A nanobody against a thioredoxin family protein from Phyllobacteriaceae

The site on this thioredoxin family protein poses a problem of mixed chemistry. Aromatic and aliphatic side chains lie beside acidic and basic ones, mostly on loops with exposed backbone. A binder has to cover the nonpolar surface while accommodating the charges and hydrogen-bonding groups next to it.

Target sequence: MVTRVSRRELLKRSGAFAACALALPCGATASDVAPPPLVAVAEPVEAPAIDLADIEGNMHATADYRGKVVVVSFWAAWCAPCRRELPSLARLKRNLPFDRFAILAINLGDGPDRIRDFLSRIDHEGLVIVGDERTVLAKPWNVYGLPVSYAVDPAGQIRFSALGALEWDAATVRDQLFSLAV

Starting nanobody (VHH): QVQLQESGGGLVQAGGSLRLSCAASGRTFSFYMMGWFRKAPGKEREFVAAILPGDGSTYYADSVKGRFAFSRDNAKNTVYLQMNSLKPEDTAVYYCVALLFGSPDNLGAEYFDYWGQGTQVTVSS

Predicted complex (target, then binder):
Amino acid sequence: MVTRVSRRELLKRSGAFAACALALPCGATASDVAPPPLVAVAEPVEAPAIDLADIEGNMHATADYRGKVVVVSFWAAWCAPCRRELPSLARLKRNLPFDRFAILAINLGDGPDRIRDFLSRIDHEGLVIVGDERTVLAKPWNVYGLPVSYAVDPAGQIRFSALGALEWDAATVRDQLFSLAV
Amino acid sequence: QVQLQESGGGLVQAGGSLRLSCAASGRTFSFYMMGWFRKAPGKEREFVAAILPGDGSTYYADSVKGRFAFSRDNAKNTVYLQMNSLKPEDTAVYYCVALLFGSPDNLGAEYFDYWGQGTQVTVSS
């Protein structure tokens, strides 16, 4: 029987090292602190407008999401890292309060049938899947690679970005998103 | 933002072969769907071939399927169209085209944001 007490006792000892790391003399330098998964945008700007239908035919506009933290995540069916990360976005969505948070998963370039075929093979439960078959959002959102995601605060300002795939349901990601909900 | 430069056109006898190249400037080449269109005098621009980002899946117009082979080299920011068994009907100006994040649902000419200057292919009978 493996007890969790020895792990907790190790964490208590590591707490002293964490306090040392916060004091910054030795192991507290850059090597012991992982960079945050979401990167703060130096100059927050108004999120570009979105006015597109999801794959169920419901319209979504960025103005509808004022008062919420919105994750806007861009993907395409051919994008292998996008396929790998979308399930973690679905898990994140299910763990967020729906009254304060939203996730828009925006497909670039694929038509509805291709989107549905792709989604039939992955966990996407709870995600709002918006189709942008004509890729009209790529340029205004400065999307030049995939996957790329942005966190938009309740006032509609872009506050974080992520270039490349993440494990979206990680606690560190959730904590960064919650920092915007206040 | 992307500039495309075609090469490899020319005059060839029916049944012959040519290899067109298209070099792309700019970053993120691997995220572009690349394609070829052609325009013969008195005809509309015609889709020839597309190659997707990602796994490089290819799509061809029925008129060239089995005769043309499209490939990409992301390290060199270049695509190649191998044209075999050429017919007089293949005579046209061939345009390299690009669309960031394109898919097989975006094969009409109106979707492509970037167009090369074109290279003439002439197939004599």

All structures and effects here come from comparing computed models, and none is measured. Residues are numbered sequentially along each chain, without an antibody numbering scheme. Each step mutates the template, the best nanobody so far, and is compared with it.

1. Pro53 to Leu, in CDR2, is predicted to weaken binding greatly. The proline rests against target Trp78, whereas the leucine variant cannot be placed reliably on the target. Both residues are nonpolar, so proline's compact shape or its restraint of the backbone may be what counts. The template is unchanged.

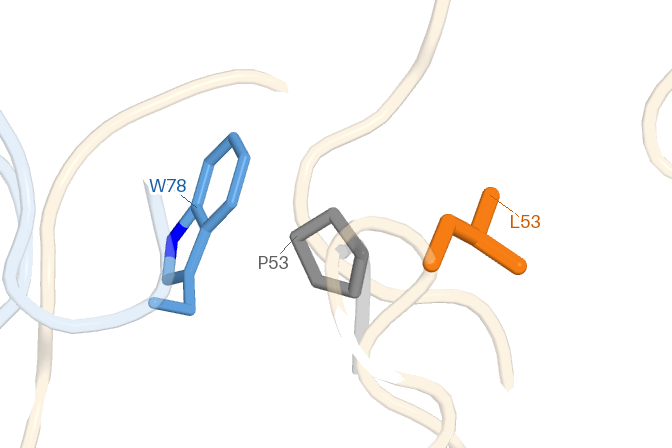
Pro53 to Leu near target Trp78, with the variant laid onto the template's pose; in the close-ups, old side chains are gray, new ones orange and target residues blue. Throughout, dashed lines are the polar contacts of just the one model drawn; the description keeps to bonds found in a majority of the models.

2. With Leu99 to Lys and Tyr111 to Arg, both in CDR3, predicted affinity increases. Leu99 only grazes target Thr135, while lysine hydrogen-bonds to it. Tyr111 lies against target Arg134, and its replacement brings like charges together. Binder Ser103 exchanges a hydrogen bond to the target Gly109 backbone for one to Asp110, though it loses its packing there. The lysine bond is a plausible benefit, but the mutations are not tested separately. Both enter the template.

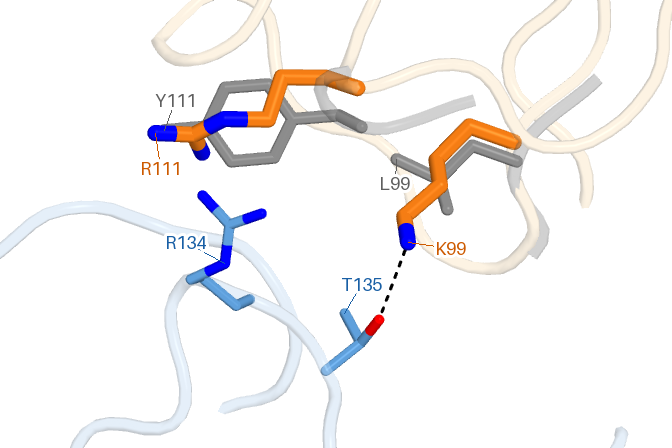
Leu99 to Lys and Tyr111 to Arg, with target Arg134 and Thr135.

3. Arg111 to Glu is predicted to impair binding. An acid might seem a better neighbor for target Arg134, yet the glutamate makes no lasting contact, although binder Asn106 gains a hydrogen bond to target Glu133. That nearby target acid may offset any attraction. Arg111 stays.

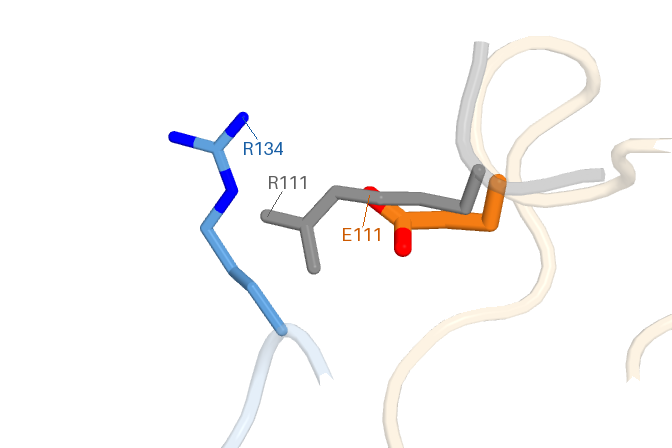
Arg111 to Glu, with target Arg134.

4. Predicted affinity is far lower with Phe101 to Trp and Gly102 to Leu. In the template's CDR3, Phe101 nestles among target Trp78, Leu108, Ala138, Val143, Tyr144, Gly145 and Leu146, and Gly102 brushes Trp78. The variant has no dependable binding geometry. Either enlargement could overcrowd this hydrophobic pocket, and neither is kept.

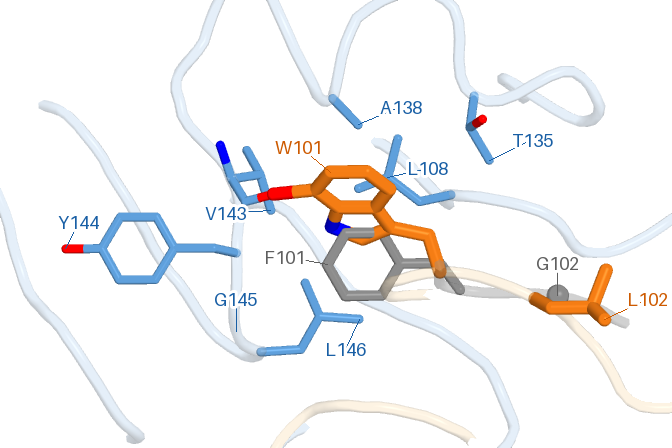
Phe101 to Trp and Gly102 to Leu, with target residues including Leu108, Val143, Tyr144 and Leu146.

5. Phe31 to Ser in CDR1 and Asn106 to Tyr in CDR3 are together predicted to strengthen binding. Phe31 covers target Trp78, Gly145 and Leu146, a region that serine touches only lightly. Asn106 has no persistent partner in this template, whereas tyrosine lies against target Gly111 and Glu133 and hydrogen-bonds to the latter. Binder Ser103 regains its packing with target Asp110, and binder Arg111 bonds to the target Glu133 backbone. Tyrosine's ring and hydroxyl appear well suited to this polar edge, though either mutation could supply the gain. Both are carried forward.

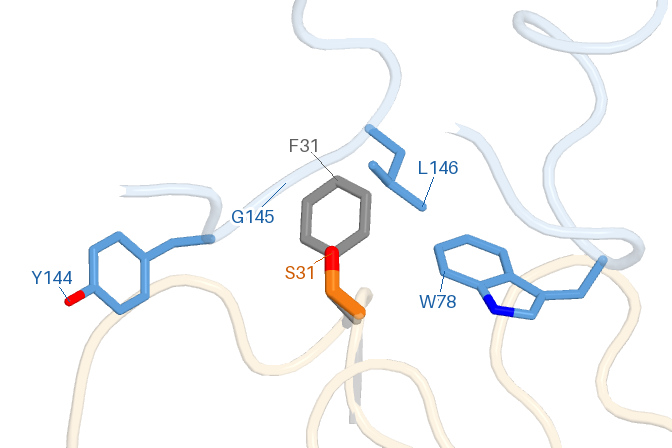
Phe31 to Ser, with target Trp78, Tyr144, Gly145 and Leu146.

6. Ser103 to His with Arg111 to Leu is predicted to impair binding severely. The serine fits against target Asp110 and hydrogen-bonds to it; the arginine lies along target Arg134 and bonds to the Glu133 backbone. No credible complex emerges for the variant. Histidine may be too large, and leucine's side chain cannot donate a hydrogen bond. The template stands.

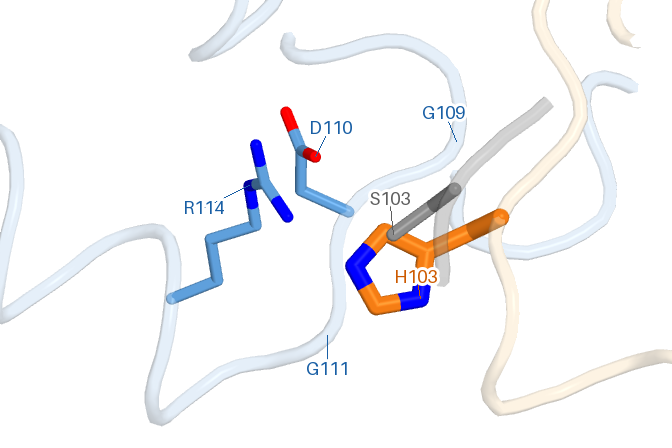
Ser103 to His, with target Gly109, Asp110, Gly111 and Arg114.

7. Predicted affinity decreases with Thr28 to Met, in CDR1, and Phe101 to Ile. Methionine keeps threonine's contact with target Tyr144 but not its hydrogen bond to that residue's backbone. Isoleucine still meets target Trp78, Leu108 and Leu146, but loses Ala138 and Val143 through Gly145. New contacts from binder Gly102 to target Trp78 and binder Ser103 to target Gly109 do not compensate. An underfilled pocket is a likely cause, though the pairing prevents proof. Neither mutation is retained.

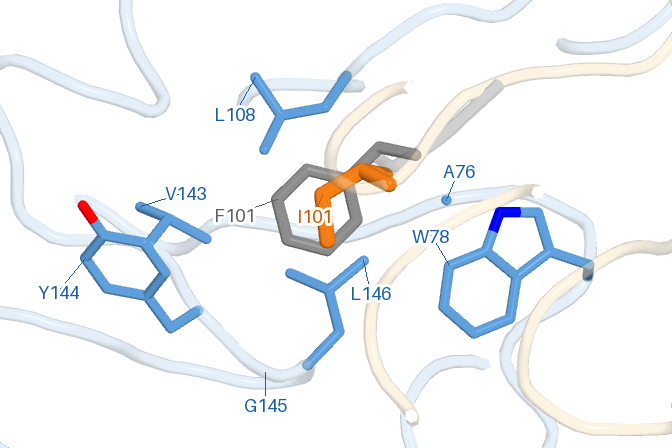
Phe101 to Ile, with target residues including Trp78, Leu108, Val143, Tyr144 and Leu146.

8. Gly54 to Asn, in CDR2, and Tyr106 to His are jointly predicted to weaken binding. Asparagine rests on target Trp78, which glycine scarcely reaches. Histidine preserves the packing and hydrogen bond with target Glu133 but loses Gly111. The cost could lie in the shorter ring or in the loss of glycine's backbone freedom. The template remains as it is.

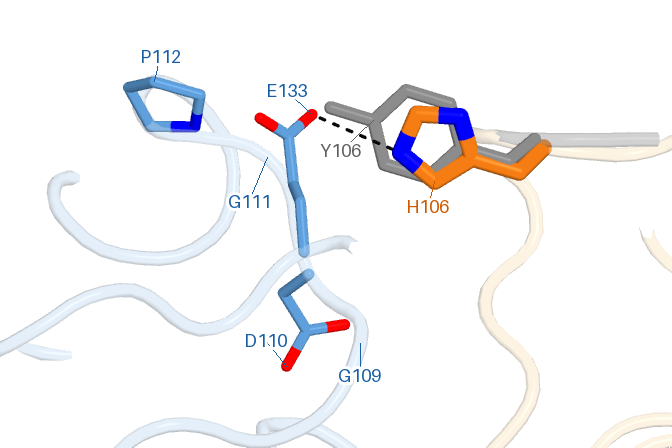
Tyr106 to His, with target Gly109 through Pro112 and Glu133.

9. When Pro53 to Asp accompanies Tyr106 to His, predicted affinity falls steeply. Proline's contact with target Trp78 and tyrosine's with Gly111 and Glu133 give way to an uncertain placement of the whole nanobody. Since His106 allows a defined complex in step 8, suspicion falls on the aspartate, which replaces a rigid nonpolar ring with a charge. Both mutations are dropped.

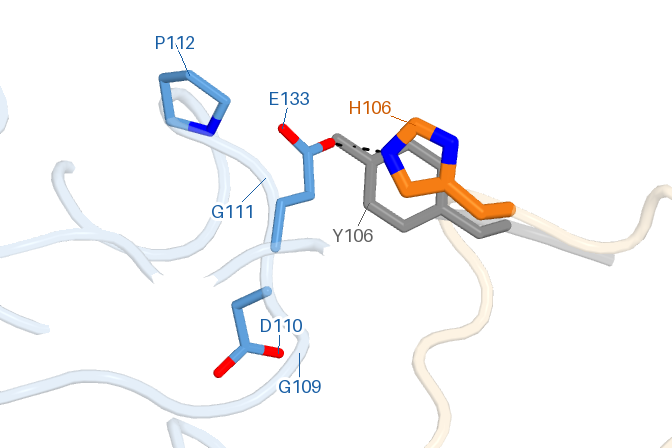
Tyr106 to His, with target Gly111, Glu133 and their neighbors.

10. Gly102 to Ser with Arg111 to Glu gives a much lower predicted affinity. The template has glycine just touching target Trp78 and arginine engaging Glu133 and Arg134, but the variant finds no reliable orientation. Glu111 is already unfavorable alone in step 3, on an earlier template. The larger loss here may mean that position 102 has little room even for serine. The template is kept.

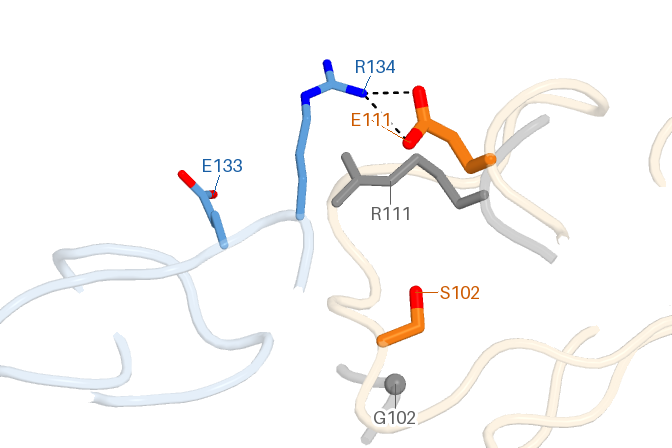
Gly102 to Ser and Arg111 to Glu, with target Glu133 and Arg134.

11. Phe101 to Ile and Gly102 to Gln are predicted to weaken binding drastically. Phenylalanine's fit in the pocket and glycine's light touch on target Trp78 have no trustworthy counterpart in the variant's model. Ile101 still occupies the pocket in step 7, which suggests that a side chain at 102 disrupts the loop. Neither mutation is adopted.

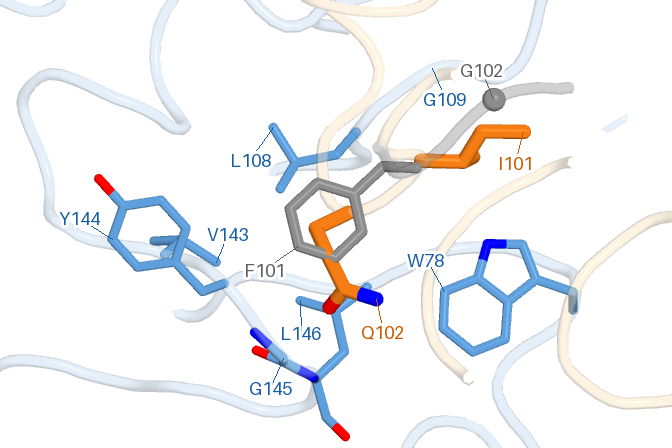
Phe101 to Ile and Gly102 to Gln, laid onto the template's pose, with target residues including Trp78, Leu108 and Tyr144.

12. Predicted affinity is higher with Thr28 to Gly. Threonine lies against target Tyr144 and hydrogen-bonds to its backbone, while glycine makes only glancing contact. These losses do not explain the gain; a more flexible CDR1 may settle better against the target. Gly28 joins the template.

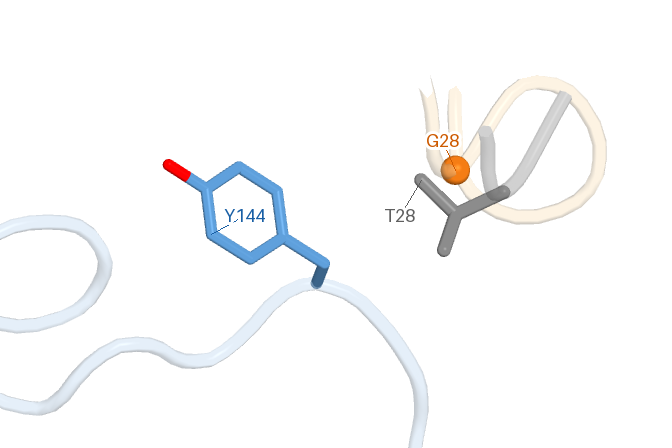
Thr28 to Gly, with target Tyr144.

13. Phe101 to Asp with Ser103 to Leu is predicted to impair binding greatly, and the model no longer defines how the proteins meet. Aspartate would bury a charge in the hydrophobic pocket that phenylalanine fills. Leucine cannot reproduce serine's hydrogen bond to target Asp110. Either could account for the result, and the template keeps both original residues.

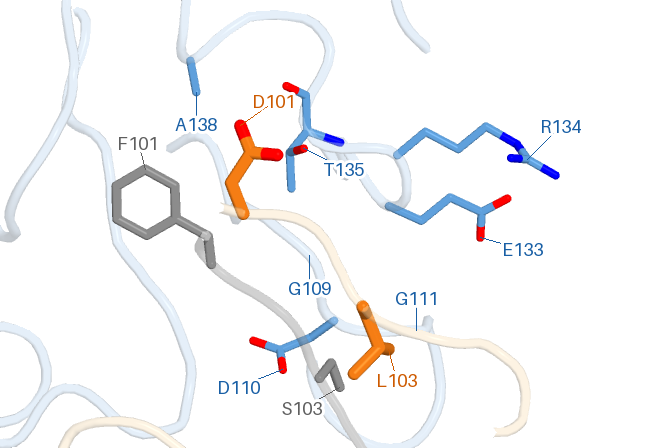
Phe101 to Asp and Ser103 to Leu, laid onto the template's pose, with target residues including Asp110, Glu133 and Ala138.

14. With Asp105 to Gly, in CDR3, predicted affinity decreases sharply. Although close to the like charge of target Asp110, the aspartate forms a salt bridge with Arg114 and a hydrogen bond to the Gly111 backbone. Glycine holds neither, and binder Tyr106 also loses contact with target Gly111. New hydrogen bonds from binder Arg27 to target Asn142 and binder Lys99 to the target Arg134 backbone fall short. The carboxylate appears to anchor this part of the loop, and it stays.

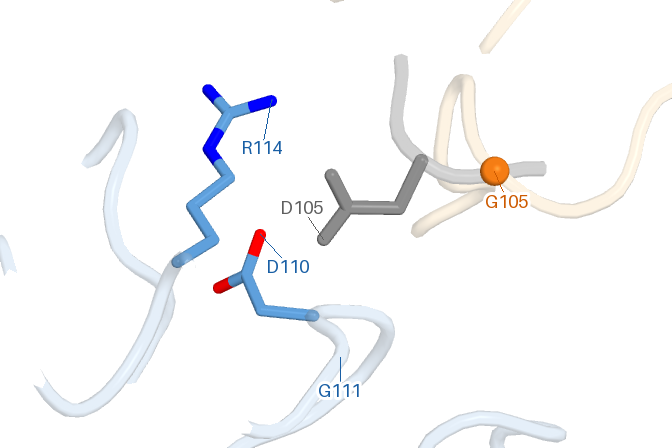
Asp105 to Gly, with target Asp110, Gly111 and Arg114.

15. Ser31 to Phe, restoring the starting residue, is predicted to weaken binding. In the present template, serine rests against target Trp78 and hydrogen-bonds to the Tyr144 backbone. Phenylalanine covers Trp78, Gly145 and Leu146 but gives up that bond. With glycine at binder position 28, a small polar residue seems more useful here than added nonpolar contact. Ser31 is retained.

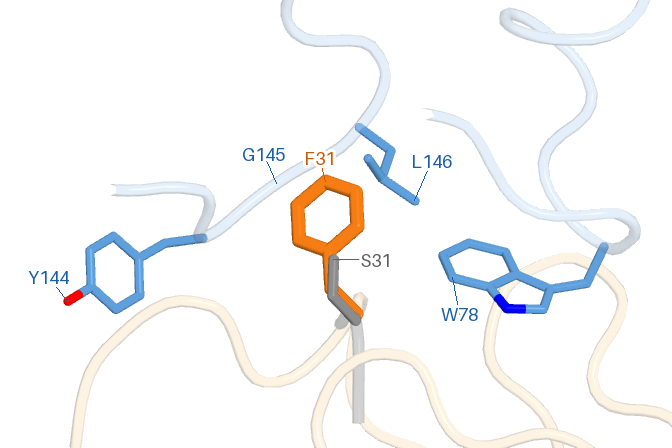
Ser31 to Phe, with target Trp78, Tyr144, Gly145 and Leu146.

16. Predicted affinity is far lower with Gly28 to Ile and Ser103 to Tyr. Glycine skims target Tyr144 and serine bonds to Asp110, whereas the variant's position on the target is unresolved. Tyrosine retains a hydroxyl but holds it much farther from the backbone, and isoleucine may stiffen CDR1. Their shares cannot be separated, and the template is unchanged.

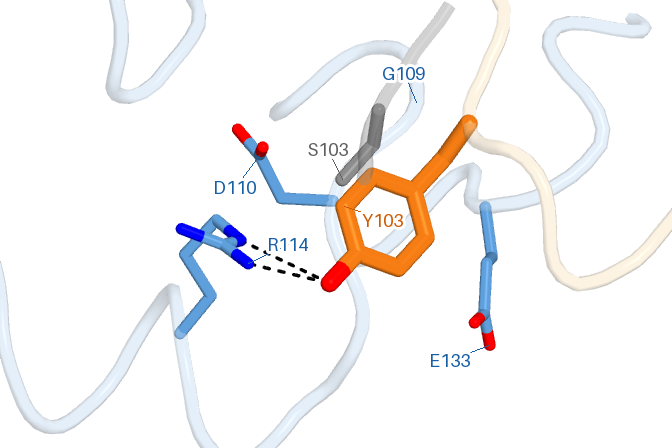
Ser103 to Tyr, with target Gly109, Asp110, Arg114 and Glu133.

17. Gly54 to Arg is predicted to impair binding. Where glycine hardly meets target Trp78, arginine lies against it and hydrogen-bonds to the Leu146 backbone. Binder Arg27 also gains a bond to target Asn142. The added contacts do not explain the loss, but CDR2 may favor a conformation best adopted by glycine, which would also fit step 8. Gly54 stays.

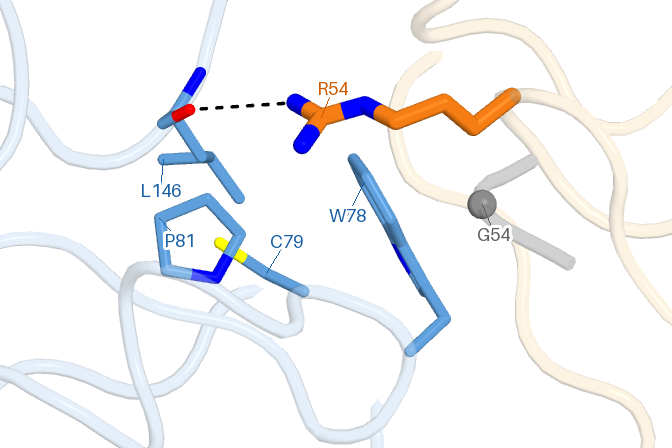
Gly54 to Arg, with target Trp78, Cys79, Pro81 and Leu146.

18. Ser31 to Tyr with Leu100 to Asp, in CDR3, is predicted to weaken binding substantially. Tyrosine contacts target Tyr144 but loses serine's bond to its backbone and the contact with Trp78. Leucine lies against Tyr144, whereas aspartate leaves it and only brushes target Thr135. Both changes plausibly spoil the fit around Tyr144, and neither is kept.

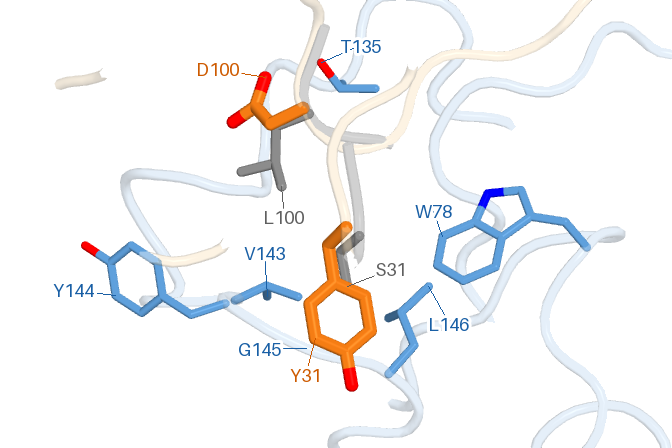
Ser31 to Tyr and Leu100 to Asp, with target residues including Trp78, Thr135 and Tyr144.

The best design is the template from step 12, carrying Thr28 to Gly, Phe31 to Ser, Leu99 to Lys, Asn106 to Tyr and Tyr111 to Arg. Its interface is modelled with confidence, and its predicted affinity is much higher than that of the starting nanobody.

Final sequence: QVQLQESGGGLVQAGGSLRLSCAASGRGFSSYMMGWFRKAPGKEREFVAAILPGDGSTYYADSVKGRFAFSRDNAKNTVYLQMNSLKPEDTAVYYCVAKLFGSPDYLGAERFDYWGQGTQVTVSS

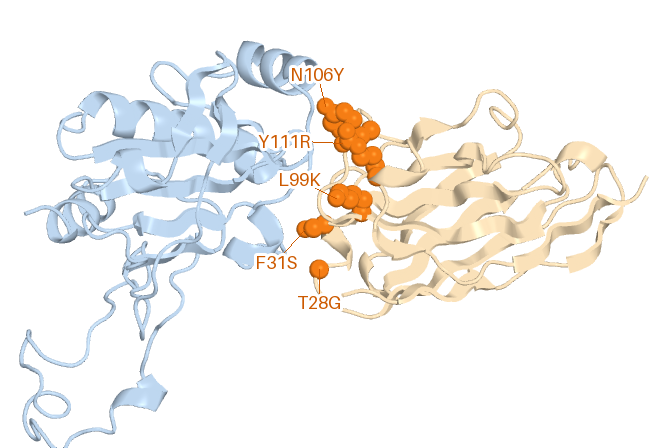
The final complex, with the target pale blue, the binder pale orange and side chains that differ from the start as orange spheres.

The predictions favor a binder that fills the target's hydrophobic pocket with Phe101 and flanks it with Pro53 against target Trp78, and with Leu100 and Arg27 against target Tyr144. On the polar side, they favor an acid at 105 for target Arg114, a small hydroxyl at 103 for target Asp110, tyrosine at 106 for target Glu133 and lysine at 99 for target Thr135. Arg111 is preferred to glutamate despite its proximity to target Arg134. Small residues matter too: Ser31 reaches the target Tyr144 backbone, and glycine is favored at 28, 54 and 102.

The changes to avoid, by these predictions, are removing the acid at 105, replacing Pro53, putting aromatic bulk at 31, enlarging 54, 102 or 103, and placing an acid at 100 or 101. The evidence for positions 99 to 103 and 106 comes only from paired mutations, so it is less certain. Throughout, the models appear to reward close fit and well-placed hydrogen bonds more than added contact alone.